# Reading a nanobody interface with a TusA family sulfurtransferase

We began with a nanobody whose three binding loops lay against a helix and the neighboring strands of its target, a TusA family sulfurtransferase from the Terrabacteria group.

Target: MDSQSEIQQQQKSDAQIDLRGTPCPINFVKTKLYLEKMMPGEILEVWLDPGEPIEQVPDSLIVEGYQIEEIKDQSEYFVLKVRCPEMVA

Starting nanobody: ELQLVESGGGLVQAGGSLTVSCAASGFFDRGYRIGWSRQAPGKERELVAYILSYGVAMYEDTVKGRFTISRDNAKNTLYLQMNSLKPEDTAMYYCARFRLSNRRNAYWGQGTQVTVSG

Modelled complex:
Amino acid sequence: MDSQSEIQQQQKSDAQIDLRGTPCPINFVKTKLYLEKMMPGEILEVWLDPGEPIEQVPDSLIVEGYQIEEIKDQSEYFVLKVRCPEMVA
Amino acid sequence: ELQLVESGGGLVQAGGSLTVSCAASGFFDRGYRIGWSRQAPGKERELVAYILSYGVAMYEDTVKGRFTISRDNAKNTLYLQMNSLKPEDTAMYYCARFRLSNRRNAYWGQGTQVTVSG
Repeated sequence: MDSQSEIQQQQKSDAQIDLRGTPCPINFVKTKLYLEKMMPGEILEVWLDPGEPIEQVPDSLIVEGYQIEEIKDQSEYFVLKVRCPEMVA
Repeated sequence: ELQLVESGGGLVQAGGSLTVSCAASGFFDRGYRIGWSRQAPGKERELVAYILSYGVAMYEDTVKGRFTISRDNAKNTLYLQMNSLKPEDTAMYYCARFRLSNRRNAYWGQGTQVTVSG
């Protein structure tokens, strides 16, 4: 009855990239390139500055077919969670 | 001049459903989001749901699966359909225009009261 131990060791790593200080559209390009290297279904956490970064990057990712899971306001920056799609875009 | 007028609030029993509406007039579509916030007695106003590009809806965790935000661009009207209502959903509901970067400086209407009993 111990065949479930490998299931409980499944990958729990989401990746994280800090793009504070990185202007548009470079922050979007870096996010997309990172997502293209991830496994399908994984979630990338992206840290973005207020202003143009958080206003533009989510919409740009939606245009490219990525799923936005969450946008969190951390007062001085934002945390964006993006799911890597089952098909590479 | 942007004007947001909420309507459709009322008293509903727990487990019930209610849809609130927001009639908008004026311009609000240049880099701004539209959504619903709520404020319960003694609590801070909290963002409940909003719409990103192409109608992609975002929801606060406690309402996911129960609330549905939608927009009728032809009528310039925003809706929040609330199902499986709980007493904790009791609040003044506000239609809000805001930028993601500055949610505290949202423009909002007078609100519509939703009260969930039972």

Every structure and outcome here was computed, by predicting a complex and assessing its interface, rather than measured. Numbering runs sequentially along each chain, with no antibody scheme.

In the binder's CDR1, R33 formed salt bridges with target E55 and D59. In CDR2, S53 hydrogen-bonded to D59, while L52, Y54 and V56 surrounded target I62. CDR3 gripped E55 through R99, L100 and S101. Each mutant was compared with the incumbent, the best design so far.

## 1. Y54L and R103I

Binder Y54 rested on target I62 and V63, and R103 grazed target D73 and F78. The mutant outperformed the start in silico and became the incumbent. L54 kept the I62 contact, I103 had no steady partner, and binder L100 reached F78. Leucine may suit this nonpolar patch better, though either substitution could have contributed.

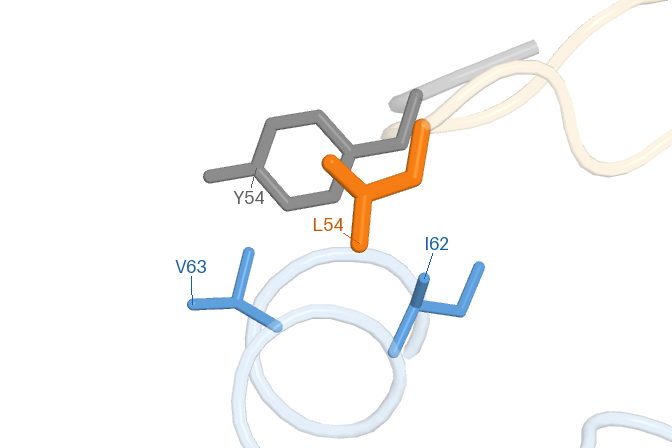
Y54L beside target I62 and V63, with the old side chain gray, the new one orange and target residues blue. Throughout, dashed lines are the polar contacts of just the one model drawn; the text follows the consensus of the predictions, so the two can differ.

## 2. R33H and M58L

Binder R33 paired with target E55 and D59, while M58 lay against target I68 and E70. These substitutions were predicted to weaken binding greatly. H33 only brushed E55, L58 shifted to target I71, and binder S53 lost its backbone hydrogen bond. Histidine, shorter and mostly neutral, probably could not replace arginine's charge.

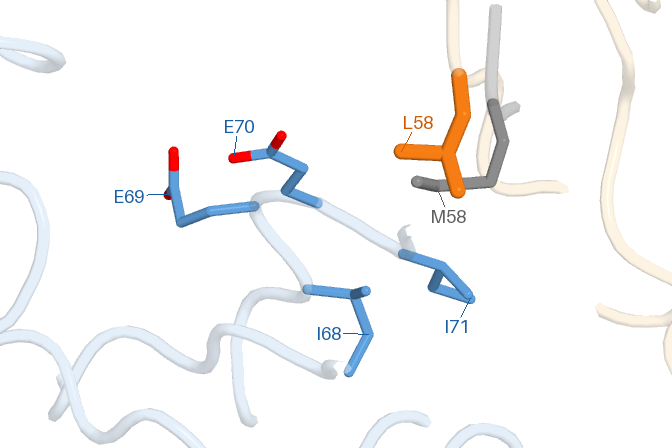
M58L beside target I68, E69, E70 and I71.

## 3. F28T and L54Y

Binder F28 had no steady target contact, and L54 touched target I62. This mutant came out behind in the prediction. The restored tyrosine met V63 instead, and binder L100 lost target F78. That again suggested a preference for leucine, although F28T clouded the comparison.

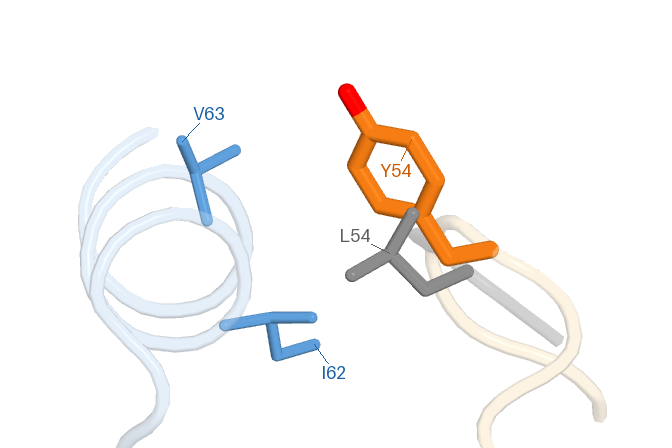
L54Y beside target I62 and V63.

## 4. R33P and S53R

Both original binder residues engaged target D59, and R33 also held E55. The mutant underperformed badly in silico. R53 made a salt bridge with D59 and a hydrogen bond to target Q56, but P33 had no lasting contact and binder L52 left I62. A new charge nearby apparently could not make up for those losses.

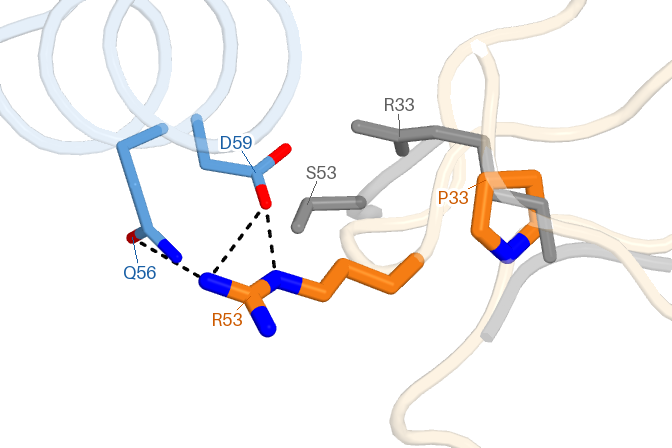
S53R and R33P with target Q56 and D59, the old binder overlaid on the new pose.

## 5. L52N and M58V

Binder L52 leaned on target I62, and M58 on I68 and E70. The pair was expected to hurt severely. The nanobody could not be placed reliably, leaving no contacts to explain why. Perhaps polar asparagine and shorter valine covered the isoleucines poorly.

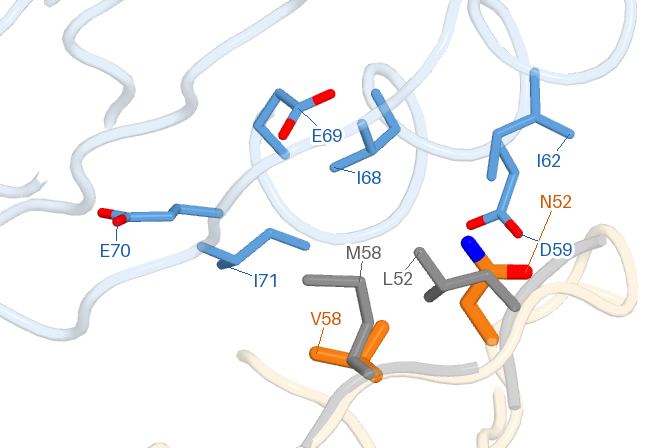
M58V and L52N overlaid on the earlier pose, near target I62, I68 and E70.

## 6. L54W and S101Y

Binder L54 touched target I62, while S101 nestled against P50 and hydrogen-bonded to G51 and E55. The prediction put this mutant far behind, with no trustworthy binding arrangement. The large rings may have crowded sites that suited smaller residues.

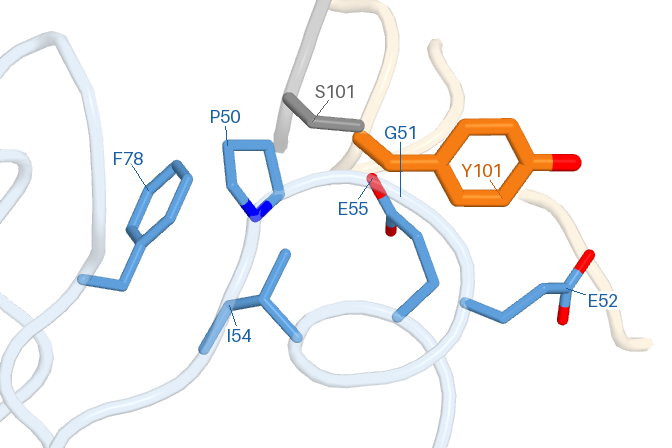
S101Y overlaid on the earlier pose, near target P50, G51, E55 and F78.

## 7. F28T and D29L

Neither of these CDR1 residues steadily touched the target. Predicted binding weakened sharply, and the placement became uncertain. Direct contacts offered no explanation; the originals may have helped shape the loop leading to R33.

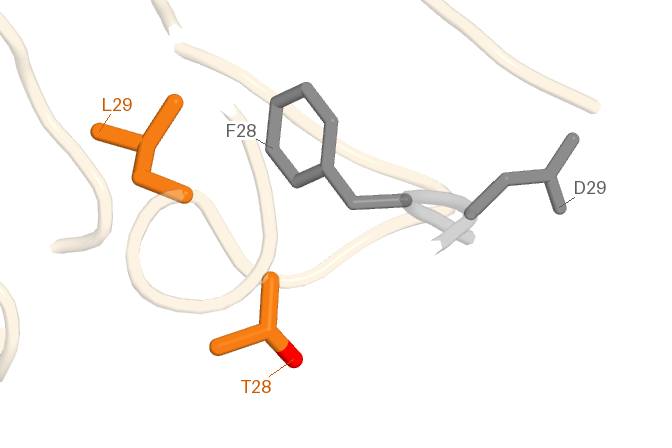
F28T and D29L overlaid on the earlier pose, with no target residue close enough to draw.

## 8. S53D and L54H

Binder S53 hydrogen-bonded to target D59 through backbone and side chain, and L54 sat against I62. In silico, the mutant underperformed. D53 kept the backbone bond but brought negative charge close to D59, a likely source of repulsion. H54 still touched I62, while binder L100 lost F78.

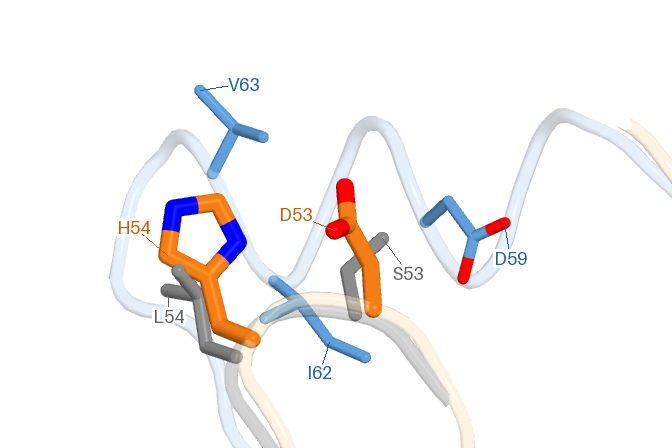
S53D and L54H beside target D59, I62 and V63.

## 9. R33L and L52I

Binder R33 bridged target E55 and D59, and L52 contacted I62. This mutant fell far behind in the prediction and found no dependable pose. Leucine cannot form salt bridges, which made R33L the likelier cause, though isoleucine's branching could also have mattered.

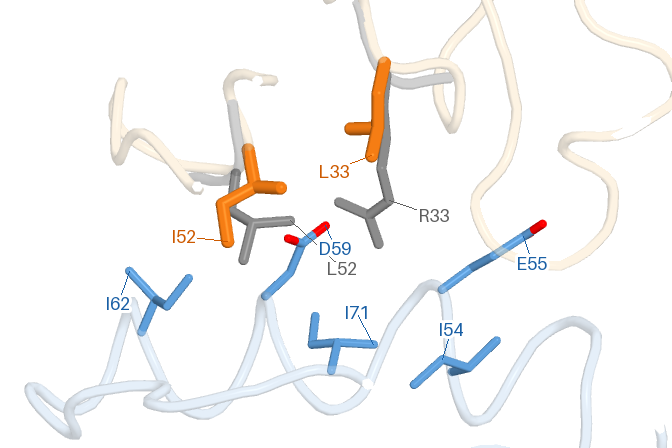
L52I and R33L with target E55, D59 and I62.

## 10. R99V and L100H

Binder R99 lay along target E55. L100 touched target I54 and F78, with its backbone hydrogen-bonded to E55. The substitutions were expected to hurt greatly, and no reliable complex emerged. Polar histidine may have suited that hydrophobic spot poorly, while valine removed positive charge near an acid.

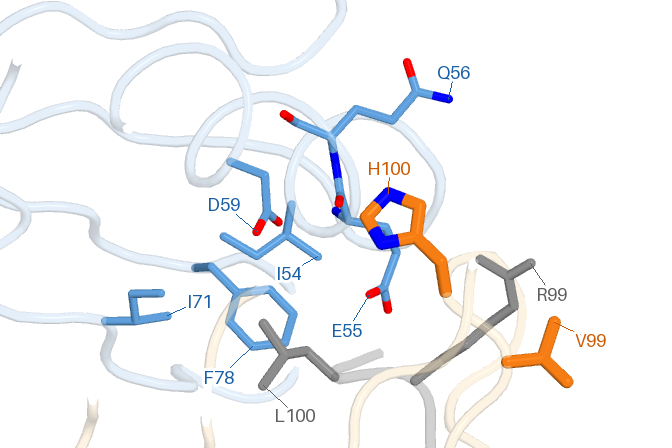
L100H and R99V overlaid on the earlier pose, near target I54, E55 and F78.

## 11. R33V and L54K

Binder R33 held target E55 and D59, and L54 met I62. The result underperformed by a wide margin in silico. K54 retained I62, but V33 had no stable contact. Binder R99 gained a salt bridge to E55, while L100 lost both its E55 hydrogen bond and F78. R99 seemed an inadequate stand-in for R33.

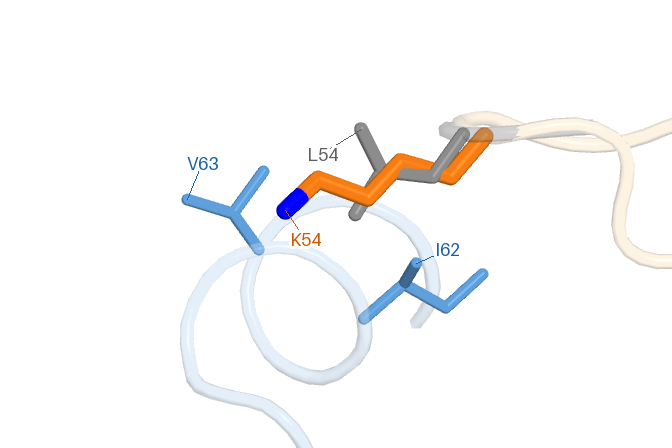
L54K beside target I62 and V63.

## 12. S53K and R104P

Binder S53 hydrogen-bonded to target D59, while R104 had no consistent target partner. The pair was predicted to strengthen binding, and this mutant became the incumbent.

K53 gave up serine's side-chain hydrogen bond but kept the backbone bond, stayed against D59 and reached target V63. P104 made no steady contact, and binder L100 lost F78. Lysine's long chain may have added useful packing with a charge suited to the acidic helix, and proline may have stiffened CDR3. Their contributions were not separated.

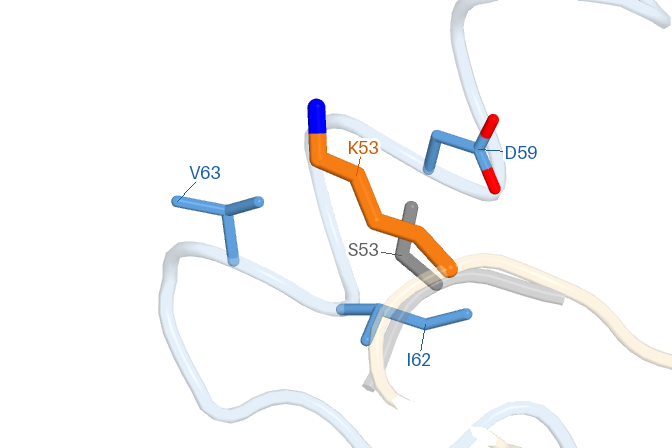
S53K beside target D59, I62 and V63.

## 13. L54D and S101K

Binder L54 touched target I62. S101 hydrogen-bonded to G51 and E55 and, in this incumbent, rested against both P50 and F78. The mutant came out far behind in the prediction, without a credible placement. Aspartate probably suited the nonpolar patch poorly, and lysine may have been too long for serine's niche.

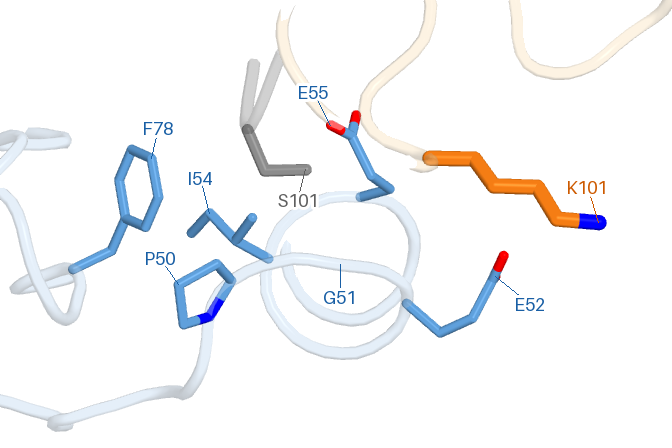
S101K overlaid on the earlier pose, near target P50, G51, E55 and F78.

## 14. L52Y and R99K

Binder L52 contacted target I62, and R99 contacted E55. Modelled binding weakened greatly. Y52 spread across target P58, D59, I62 and I71, and K99 stayed against E55. However, binder K53 lost its backbone bond and its V63 contact, while L100 moved from target I54 to I71 and F78. The bigger ring may have won its contacts by displacing its neighbors.

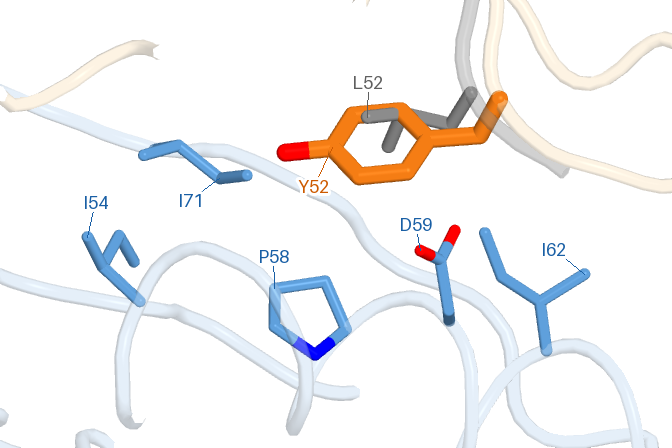
L52Y among target I54, P58, D59, I62 and I71.

## 15. L100Y and S101H

Binder L100 touched target I54, S101 sat by P50, G51 and F78, and both hydrogen-bonded to E55. This combination was expected to hurt badly, and its pose was unresolved. Adjacent rings may have kept the CDR3 backbone from approaching E55.

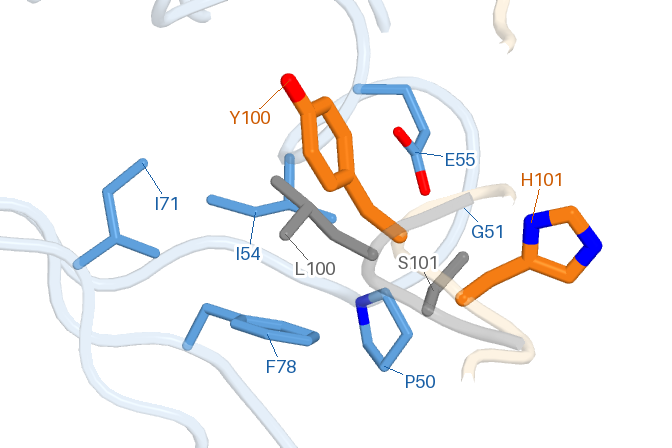
S101H and L100Y overlaid on the earlier pose, near target P50, I54, E55 and F78.

## 16. R33V and L100I

Binder R33 paired with target E55 and D59, while L100 met I54 and hydrogen-bonded to E55. The mutant underperformed heavily in silico. I100 touched target I54, I71 and F78, but both it and S101 lost their backbone bonds to E55. V33 lacked a steady contact, and R99 again paired with E55. Broader hydrophobic contact apparently could not replace the polar network.

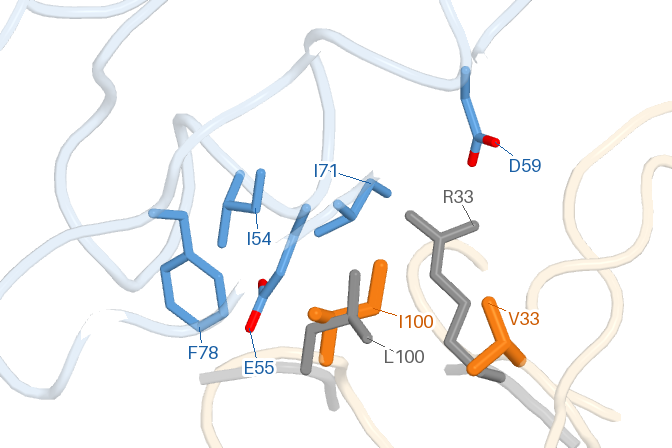
L100I and R33V with target I54, E55, D59, I71 and F78.

## What this target wants from a binder

The overall best design carried S53K, Y54L, R103I and R104P. It far outperformed the start in silico and had a confidently predicted interface.

Final nanobody: ELQLVESGGGLVQAGGSLTVSCAASGFFDRGYRIGWSRQAPGKERELVAYILKLGVAMYEDTVKGRFTISRDNAKNTLYLQMNSLKPEDTAMYYCARFRLSNIPNAYWGQGTQVTVSG

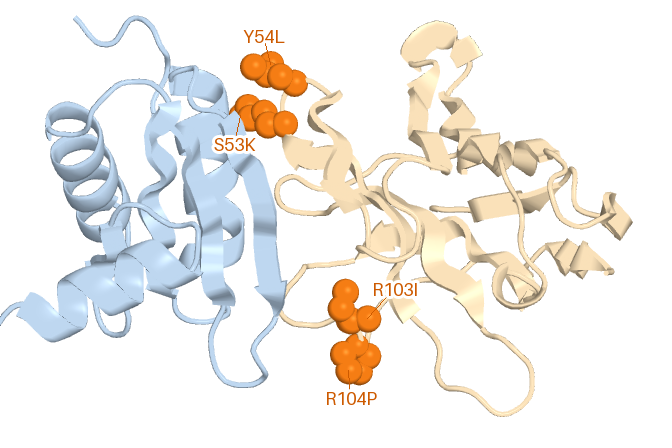
The final complex, target pale blue and binder pale orange, with side chains that differ from the start as orange spheres.

Because substitutions came in pairs, preferences at individual positions remained inferences. Above all, the predictions favored arginine at binder position 33, spanning target E55 and D59; every mutant lacking it fell far behind. They favored medium-sized nonpolar side chains around target I62, supplied by L52, L54 and V56, with M58 against the nearby strand. Position 53 did best as lysine, with its backbone bonded to D59. In CDR3, they favored R99 beside E55, leucine at 100 against target I54, and a small, hydrogen-bonding serine at 101.

The predictions disfavored acids at binder positions 53 and 54, bulky replacements at 52, 100 and 101, and changing F28 and D29 together. They also went against designs that gained packing at the cost of backbone hydrogen bonds to target E55 or D59.